# Designing an antibody Fv against ribosomal protein eL31

The target is large ribosomal subunit protein eL31 from Halobacterium salinarum.

Target sequence: SASEFDDRFVTVPLRDVTKVPSHERAGEAMNIIRQHLAKQFAVDEDAVRLDPSINDAVWSEGNNNPPRKLRVHAGSFAEDGETVVEADYEG

Starting heavy and light chains, each numbered sequentially: VH: QVQLVQSGAEVKKPGASVKVSCKAFGYTFTSYAIHWVRQAPGQGLEWVGWIGRSGGITRYAQKFQGRVTMTRDTSISTAYMELSRLRSDDTAVYYCARGSAFIIRGTLEYWGQGTMVTVSS VL: DIQMTQSPSSVSASVGDRVTIACQASQSIGSYLNWYQQRPGKAPQLLIYKASKLHSGVPSRFSGSGSGTDFTLTINSLQPEDFATYYCQQGVYGTATFGGGTKLEIK

The two are predicted to dock like this:
Amino acid sequence: SASEFDDRFVTVPLRDVTKVPSHERAGEAMNIIRQHLAKQFAVDEDAVRLDPSINDAVWSEGNNNPPRKLRVHAGSFAEDGETVVEADYEG
Amino acid sequence: QVQLVQSGAEVKKPGASVKVSCKAFGYTFTSYAIHWVRQAPGQGLEWVGWIGRSGGITRYAQKFQGRVTMTRDTSISTAYMELSRLRSDDTAVYYCARGSAFIIRGTLEYWGQGTMVTVSS
Amino acid sequence: DIQMTQSPSSVSASVGDRVTIACQASQSIGSYLNWYQQRPGKAPQLLIYKASKLHSGVPSRFSGSGSGTDFTLTINSLQPEDFATYYCQQGVYGTATFGGGTKLEIK
């Protein structure tokens, strides 16, 4: 189909992490990234696969200080009859 | 250890088809895409296309669209590339290569030994 | 369609020299640029991925840099085994476009 492979660079804003206690912010950043990409590609969150590099970037300054935004390379494609999304940290 | 072993050399006449095989060892075959890359004598590398992890998706370079078909048989860990309506400028070494675990990354880490396909009258 | 332009197309150098090879993409590919080495009669081998990361077992005399559209492979203190052809390759947008190659020859 026309949408069999679609990839792009996406900047995910992470400012909403400040709405949780500081020790939960890195985990919340990961949630926000997954939710943002799921919405961007119109998939369920469980169809989003994040490369470990994204987690490394989010946690690079500890769990209290995730970056205010993160640039990722993300793409969607059909796999076994379902659309999946992959994402990787873009520096 | 990861290894990709390709079928032997082929000699074909113009207008024929060729089907090259690539058998994978040492990793979970269905977790990685397989790319095909060719190289004409004395020339550079030219990407032909790839087939997805379970074979549900393929992508072909524009110049091969309509002449190439990529398939895979997961029961014997083997990928195939078939090129039809051969012409003399299809003479090349054809390589298979394993893609990344994340298809979007596009890195070709392990390569087969190559299969020479010669198209002559 | 992304075009990948390598320069130079060939270079002559001596053992111990430092060599720099350039690669330019026709549009931004972020850091998704790979480098391969191909010795005569052999399949290509991955050297560098994601612009600057050395593949396992690659000597530290190889380094890569760049992002966006402009990328560089540097080989410090050339060894006899480094005389080969080098290719850059973009790895985004569902394709794997290669540069034209740079043949590194012994002077």
């Amino acid at each position: 189909s026309a949408s069999e492979f679609d990839d792009r660079f996406v900047t995910v804003p992470l400012r909403d992490v400040t709405k949780v206690p500081s020790h939960e912010r890195a985990g919340e950043a990961m949630n926000i990234i997954r939710q943002h990409l799921a919405k961007q590609f119109a998939v369920d969150e469980d169809a989003v696969r994040l490369d470990p590099s994204i987690n490394d970037a989010v946690w690079s300054e500890g769990n209290n200080n995730p970056p205010r935004k993160l640039r990722v390379h993300a793409g969607s494609f059909a796999e076994d009859g379902e659309t999946v999304v992959e994402a990787d940290y873009e520096g | 250890q990861v290894q990709l072993v390709q079928s032997g050399a082929e000699v074909k006449k113009p207008g024929a088809s060729v089907k090259v095989s690539c058998k994978a060892f040492g990793y979970t075959f269905t977790s990685y895409a397989i790319h095909w890359v060719r190289q004409a004598p004395g020339q550079g590398l030219e990407w032909v296309g790839w087939i997805g992890r379970s074979g549900g998706i393929t992508r072909y370079a524009q110049k091969f669209q309509g002449r190439v078909t990529m398939t895979r048989d997961t029961s014997i860990s083997t990928a195939y590339m078939e090129l039809s309506r051969l012409r003399s400028d299809d003479t090349a070494v054809y390589y298979c290569a394993r893609g990344s675990a994340f298809i979007i990354r596009g890195t070709l880490e392990y390569w087969g030994q190559g299969t020479m396909v010669t198209v002559s009258s | 369609d992304i075009q990948m332009t390598q320069s130079p197309s060939s270079v002559s150098a001596s053992v111990g020299d430092r060599v720099t090879i350039a690669c330019q993409a026709s549009q931004s590919i972020g850091s998704y640029l790979n480098w391969y080495q191909q010795r005569p009669g052999k399949a290509p081998q991955l050297l560098i991925y994601k612009a600057s990361k050395l593949h396992s077992g690659v000597p530290s005399r190889f380094s890569g840099s760049g992002s966006g559209t402009d990328f560089t492979l540097t080989i410090n203190s050339l060894q006899p085994e480094d005389f080969a052809t080098y290719y850059c390759q973009q790895g985004v947008y569902g394709t794997a476009t290669f540069g034209g190659g740079t043949k590194l020859e012994i002077k």

All structures and binding effects described here are predicted by computer, and none has been measured.

## 1. Light V92S

Light V92 rests against target H73, so what happens when it becomes serine? The replacement is computed to be strongly unfavorable, and the starting design remains the parent sequence. Serine only grazes target D7 and H73, while heavy W50 and R59 lose target F5. Valine's nonpolar bulk probably helps seat the binder.

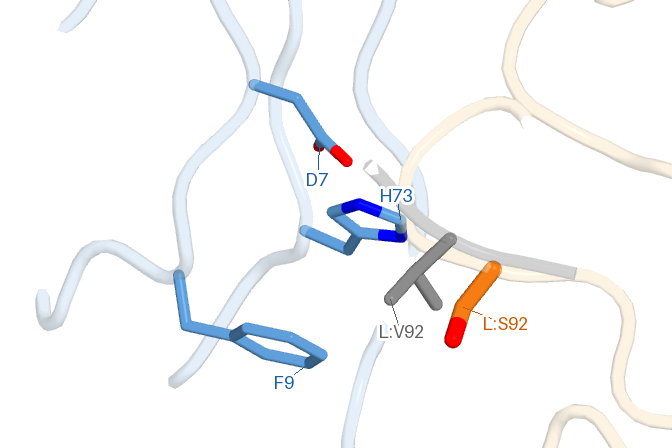
Light V92S is shown near target D7, F9 and H73, with the old side chain gray, the new one orange and target residues blue. Each close-up shows one of several predicted models, with close polar atoms joined by dashes; the description keeps to bonds found in a majority of the models.

## 2. Heavy E109L, light V92I

What if light V92, against target H73, grows to isoleucine while heavy E109, which has no stable contact, becomes leucine? This mutant is computed to be unfavorable. Isoleucine reaches target F9 as well as H73 and leucine stays unengaged, but heavy S54 loses its hydrogen bond to target D80. Either replacement could be responsible.

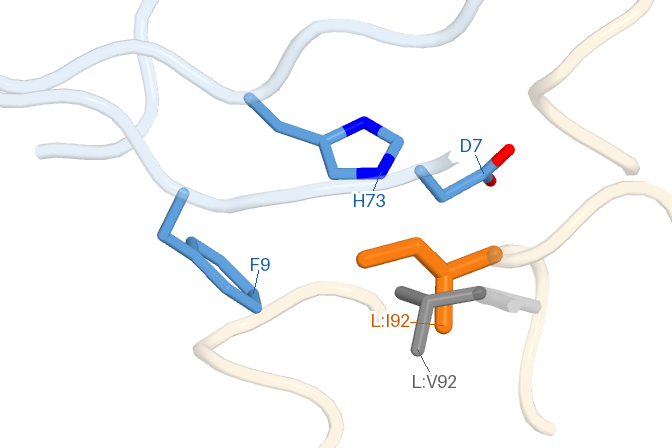
Light V92I is shown with target D7, F9 and H73.

## 3. Heavy I103P, light S31D

Heavy I103 touches target F5 and F77 and bonds through its backbone to E86, while light S31 hydrogen-bonds to target E90. How do proline and aspartate fare in their places? The pair is computed to be strongly unfavorable, and no reliable binding arrangement emerges. Proline lacks a backbone amide hydrogen and may disrupt pairing with the target strand.

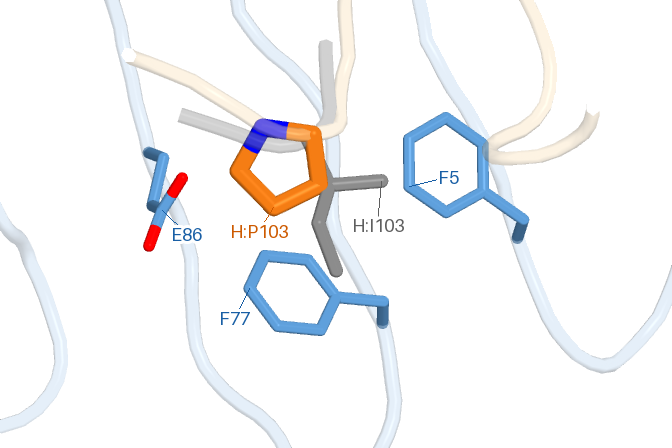
Heavy I103P appears beside target F5, F77 and E86.

## 4. Light S31D

What does aspartate alone do at light S31, the partner of target E90? It is computed to be unfavorable. The backbone hydrogen bond survives, but the side-chain bond gives way to neighboring negative charges that likely repel. The larger penalty in mutant 3 suggests that proline adds its own cost.

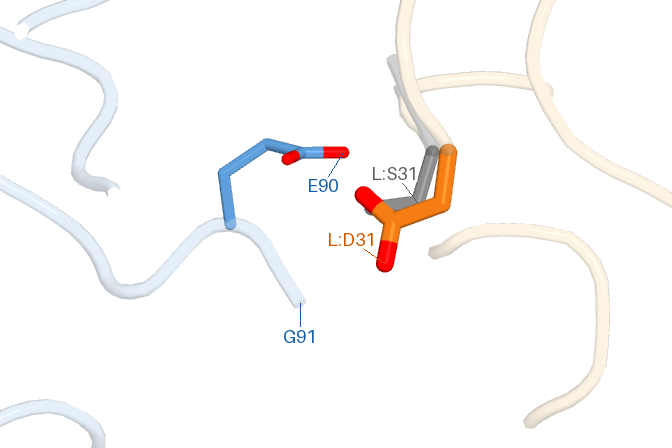
Light S31D is drawn with target E90 and G91.

## 5. Heavy A101K, T107I and E109L, light V92D

Heavy A101 grazes target E86, heavy T107 and E109 lack stable contacts, and light V92 meets target H73. What comes of replacing all four? The computed effect is strongly unfavorable, with no dependable model of the complex. Burying new charges may be costly, though no single replacement can be blamed.

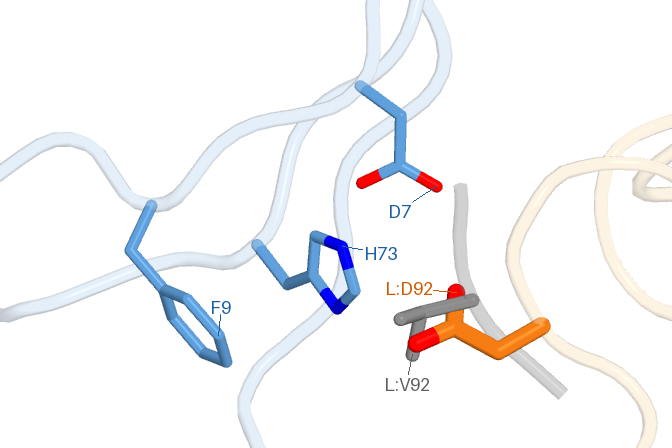
Light V92D appears with target D7, F9 and H73.

## 6. Heavy T107I, light V92S

How does serine at light V92, beside target H73, fare when the noncontacting heavy T107 also becomes isoleucine? The mutant is computed to be unfavorable. Serine again only brushes the target. The penalty is smaller than for serine alone, so heavy I107 may compensate indirectly, since it makes no lasting contact.

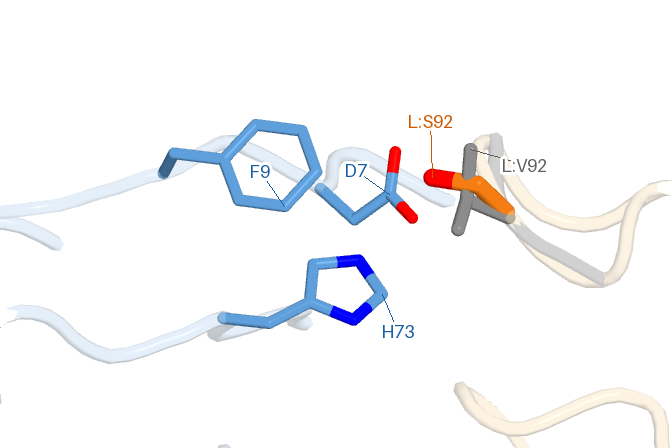
Light V92S is drawn beside target D7, F9 and H73.

## 7. Heavy R53N and I57T, light S31F and V92G

Heavy R53 forms salt bridges with target E79 and E86, and heavy I57 touches target F77. What if both change along with light S31 and V92, the partners of target E90 and H73? This set is computed to be strongly unfavorable. The binder cannot be placed reliably, plausibly because charge pairing and nonpolar bulk are removed together.

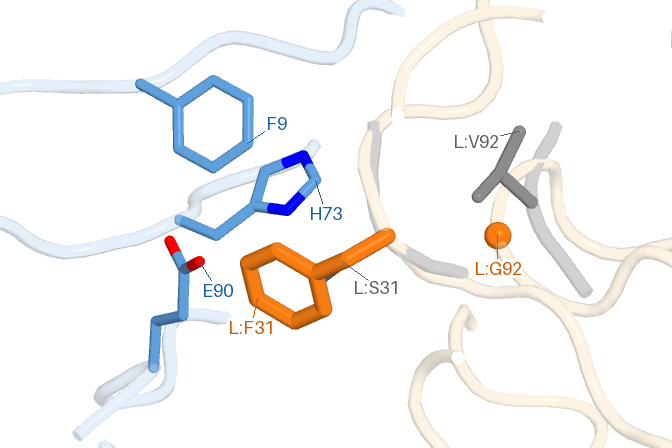
Light S31F and V92G are shown with target F9, H73 and E90, with the old binder overlaid on the new pose.

## 8. Light G30Y and Y93Q

Light G30 skims target F9 and E90, while light Y93 lies against target F9 and makes a backbone bond to D7. What follows from moving the aromatic ring to position 30? The exchange is computed to be unfavorable. Light Y30 meets target F9 and H73, but light Q93 hardly engages, and heavy R105 loses its salt bridge to target D51. These losses may outweigh the new packing.

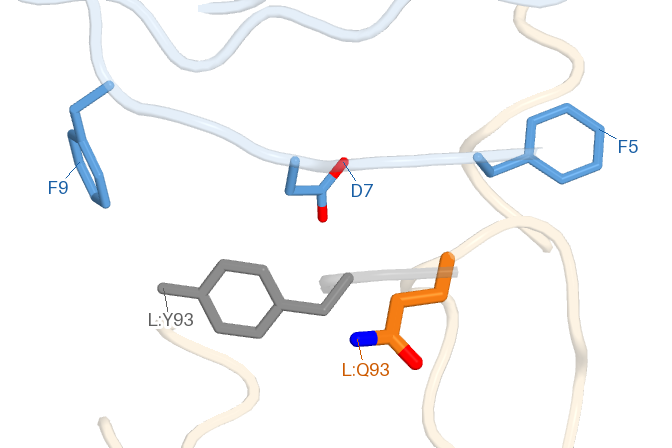
Light Y93Q appears with target F5, D7 and F9.

## 9. Heavy I103F and I104N

Heavy I103 covers target F5 and F77, heavy I104 covers target H73, E86 and A87, and both backbones bond to E86. How do phenylalanine and asparagine compare? Together they are computed to be strongly unfavorable, leaving no trustworthy pose. A bulky ring may crowd the site, or a polar amide may suit it poorly.

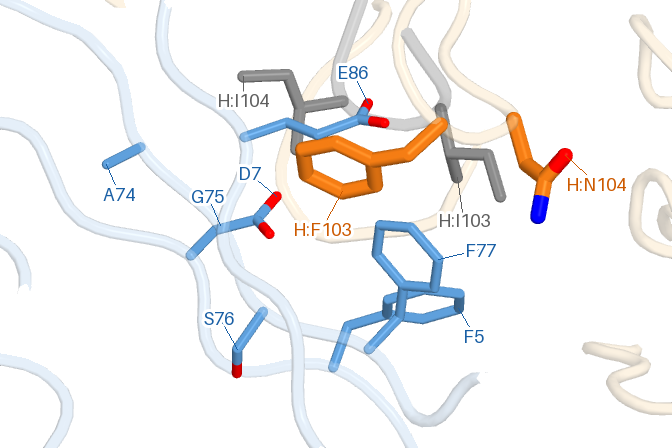
Heavy I103F and I104N are shown among target residues including F5, F77 and E86.

## 10. Light S28Y

Light S28 has no lasting target contact, so what does tyrosine do there? It is computed to be favorable, and this mutant becomes the parent sequence. The ring lies against target F9, and the residue hydrogen-bonds to target R71. Tyrosine apparently spans a gap that serine cannot, offering both an aromatic face and a polar tip.

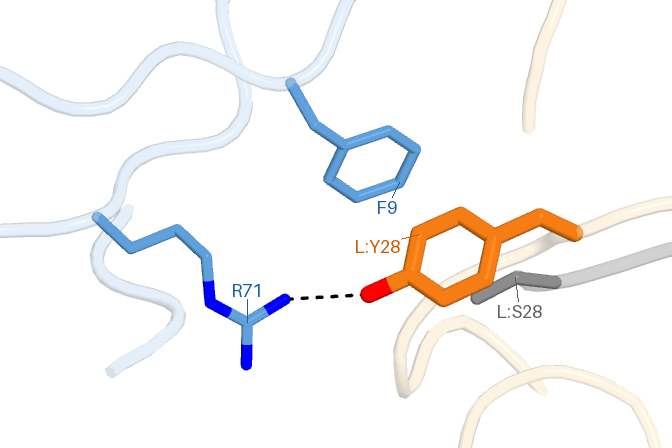
Light S28Y is drawn with target F9 and R71.

## 11. Heavy S31N, light Y32L

Heavy S31 lacks stable contacts, whereas light Y32 touches target F9 and H73 and hydrogen-bonds to H73 and D88. What happens with asparagine and leucine? The pair is computed to be favorable and joins the parent sequence. Leucine keeps the packing without the hydrogen bonds, light V92 gains target F9, and asparagine stays unengaged. The contacts do not clearly explain the gain.

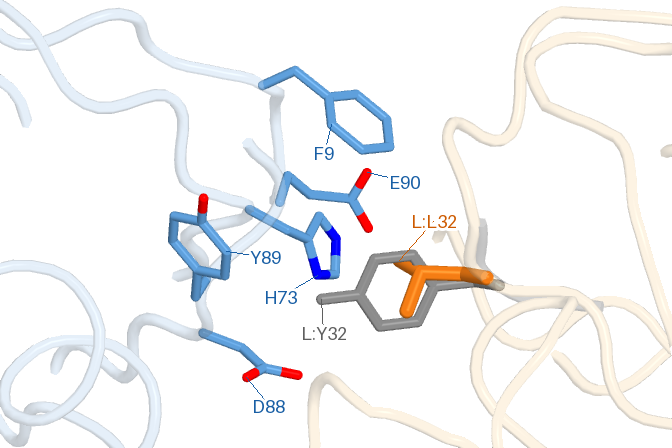
Light Y32L appears with target F9, H73, D88, Y89 and E90.

## 12. Heavy I103L, G106S and T107I, light S31H

Heavy I103 contacts target F77 and E86, light S31 bonds to target E90, and heavy G106 and T107 have no steady partners. How do the four replacements fare together? They are computed to be favorable, and all enter the parent sequence. Leucine preserves the old contacts, histidine keeps the hydrogen bonds and adds packing against target E90, and heavy S106 and I107 remain unengaged. Heavy F102 and R105 gain packing against target A87 and D88, although light L32 loses its own. A closer fit along this strand may explain the shared benefit.

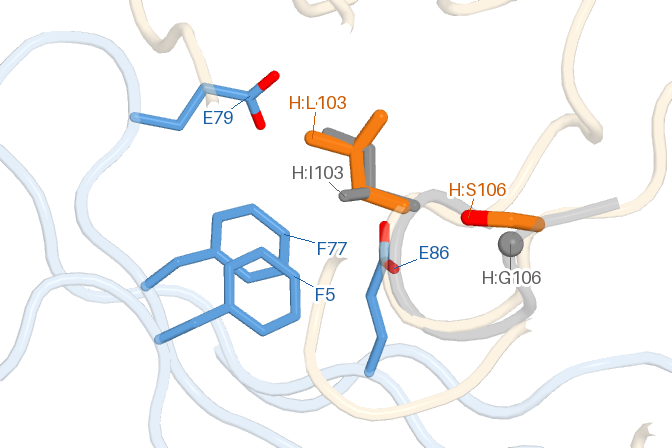
Heavy I103L and G106S are shown with target F5, F77, E79 and E86.

## 13. Heavy L103I and E109D, light G30R and H31Y

Heavy L103 contacts target F77 and E86, heavy E109 is unengaged, light G30 skims target F9 and E90, and light H31 holds target E90. What does changing them all do? The result is computed to be strongly unfavorable. Isoleucine regains target F5, but heavy W50 and R59 lose it. Arginine pairs with target E90 yet approaches the positive R71, and tyrosine bonds to the target Y89 backbone instead of E90. Repulsion and lost hydrogen bonds may both contribute.

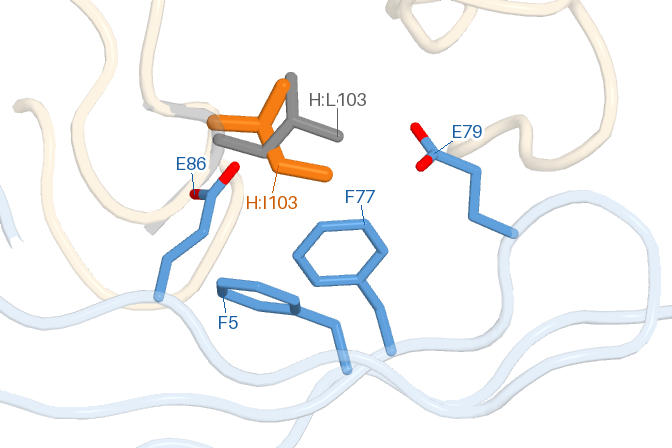
Heavy L103I is drawn with target F5, F77, E79 and E86.

## 14. Light G30S and H31Y

What if light G30, grazing target F9 and E90, becomes serine while light H31, bonded to target E90, becomes tyrosine? The computed effect is unfavorable. Serine touches both target residues and hydrogen-bonds to E90, but tyrosine scarcely reaches E90, and light V92 loses target F9 and H73. The new contacts seem not to repay the losses.

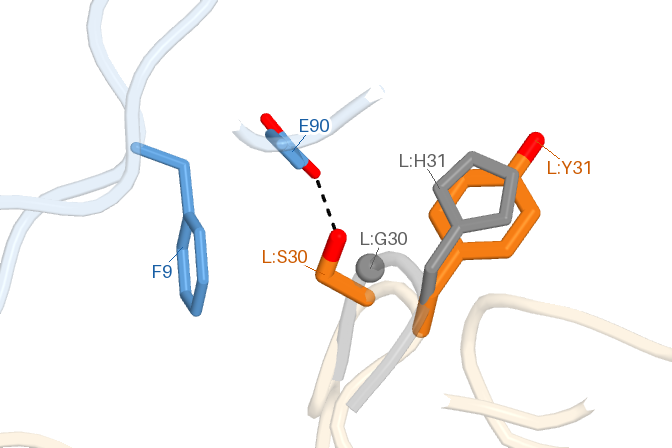
Light G30S and H31Y appear beside target F9 and E90.

## 15. Light Y28E and G30T

Light Y28 engages target F9 and R71, while light G30 brushes target F9 and E90. How do glutamate and threonine compare? They are computed to be unfavorable. Threonine adds packing and a hydrogen bond to target E90, but glutamate finds no stable partner, even in the positive target R71. Losing the ring is a likely cost.

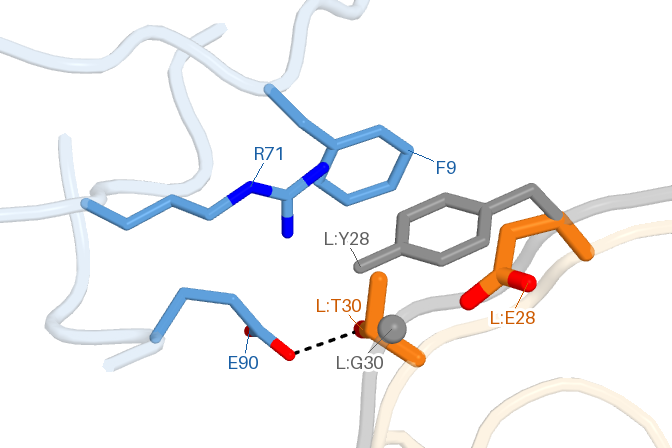
Light G30T and Y28E are shown with target F9, R71 and E90.

## 16. Heavy R53S and S54G, light Y28S and H31Y

Heavy R53 and S54 bond to target E79, E86 and D80, while light Y28 and H31 engage target F9, R71 and E90. What happens when the first three shrink and histidine becomes tyrosine? This mutant is computed to be strongly unfavorable. The smaller residues lose their contacts, and tyrosine touches target E90 without hydrogen bonding. Weakening both chains' polar contacts probably accounts for the drop.

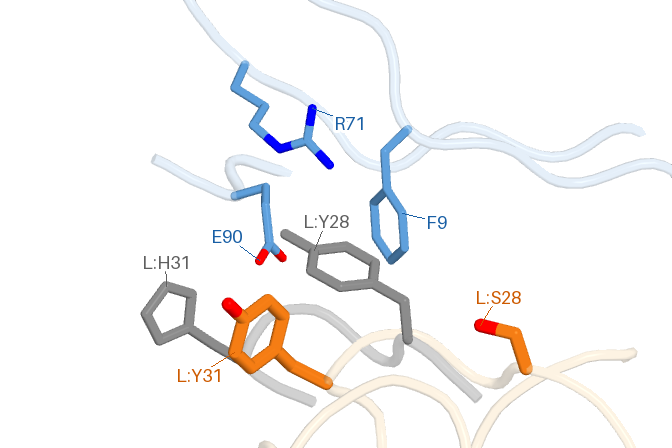
Light H31Y and Y28S are drawn with target F9, R71 and E90.

## 17. Light Y28S and H31D

What if light Y28, against target F9 and R71, reverts to serine while light H31, against target E90, becomes aspartate? The pair is computed to be unfavorable. Serine merely grazes target F9, and aspartate keeps the backbone bond but puts negative charge beside target E90. Mutants 4 and 10 suggest that both replacements contribute.

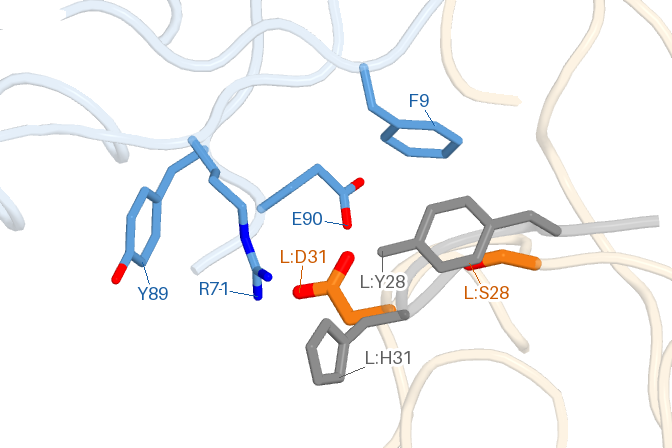
Light H31D and Y28S appear with target F9, R71, Y89 and E90.

## 18. Heavy R53Y and R105K, light H31Y and K50N

Salt bridges link heavy R53 to target E79 and E86, heavy R105 to target D51 and D88, and light K50 to target D88. What comes of replacing these along with light H31, the partner of target E90? The combination is computed to be strongly unfavorable. Heavy K105 keeps its bridges, but heavy Y53 offers only hydrogen bonds to target R49 and E86, light N50 disengages, and light Y31 loses the side-chain bond to target E90. Less positive charge against this acidic surface is a plausible cause.

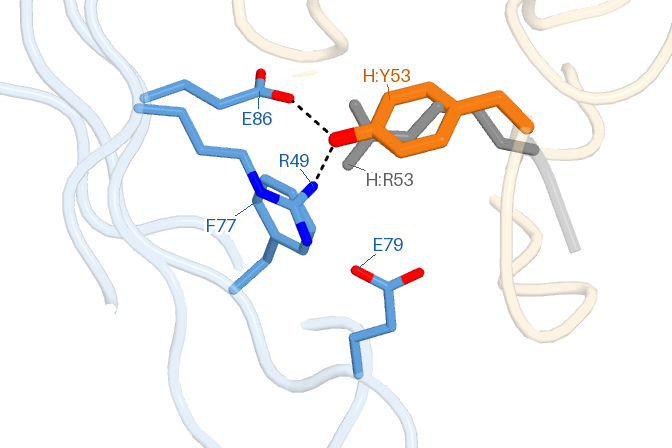
Heavy R53Y is shown with target R49, F77, E79 and E86.

## What the predictions favor

Mutant 12 is the best design overall, with predicted binding far more favorable than at the start. It carries heavy S31N, I103L, G106S and T107I, plus light S28Y, S31H and Y32L.

Final sequence: VH: QVQLVQSGAEVKKPGASVKVSCKAFGYTFTNYAIHWVRQAPGQGLEWVGWIGRSGGITRYAQKFQGRVTMTRDTSISTAYMELSRLRSDDTAVYYCARGSAFLIRSILEYWGQGTMVTVSS VL: DIQMTQSPSSVSASVGDRVTIACQASQYIGHLLNWYQQRPGKAPQLLIYKASKLHSGVPSRFSGSGSGTDFTLTINSLQPEDFATYYCQQGVYGTATFGGGTKLEIK

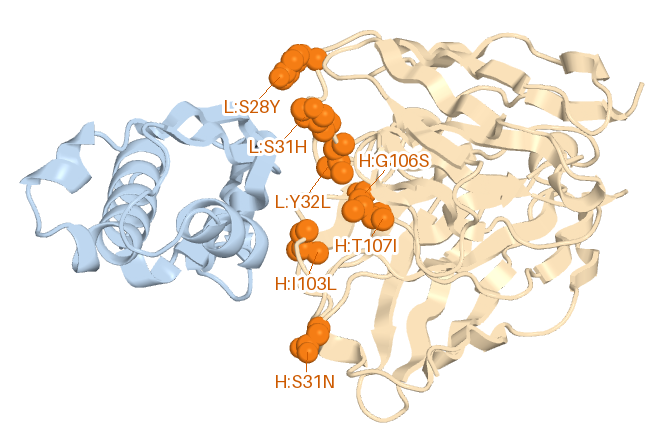
The final complex shows the target in pale blue, the binder in pale orange and side chains that differ from the start as orange spheres.

The predictions favor a nonpolar center, with heavy F102, L103 and I104 lying along target E86 and A87 and the last two making backbone bonds to E86. Large side chains at heavy W50, I57 and R59 cover target F5 and F77. Around this center, positive heavy R53, heavy R105 and light K50 pair with target acids, and heavy S54 hydrogen-bonds to target D80.

On the light chain, the models prefer tyrosine at 28 for target F9 and R71, the only gain traced to a single replacement. They also favor a hydrogen-bonding residue such as histidine at light 31, with valine kept at 92 and tyrosine at 93.

They disfavor aspartate beside target E90 and serine at light 92. Tyrosine at light 31, larger residues at light 30, proline or phenylalanine at heavy 103 and removal of salt bridges also look best avoided, although that evidence comes only from combined replacements.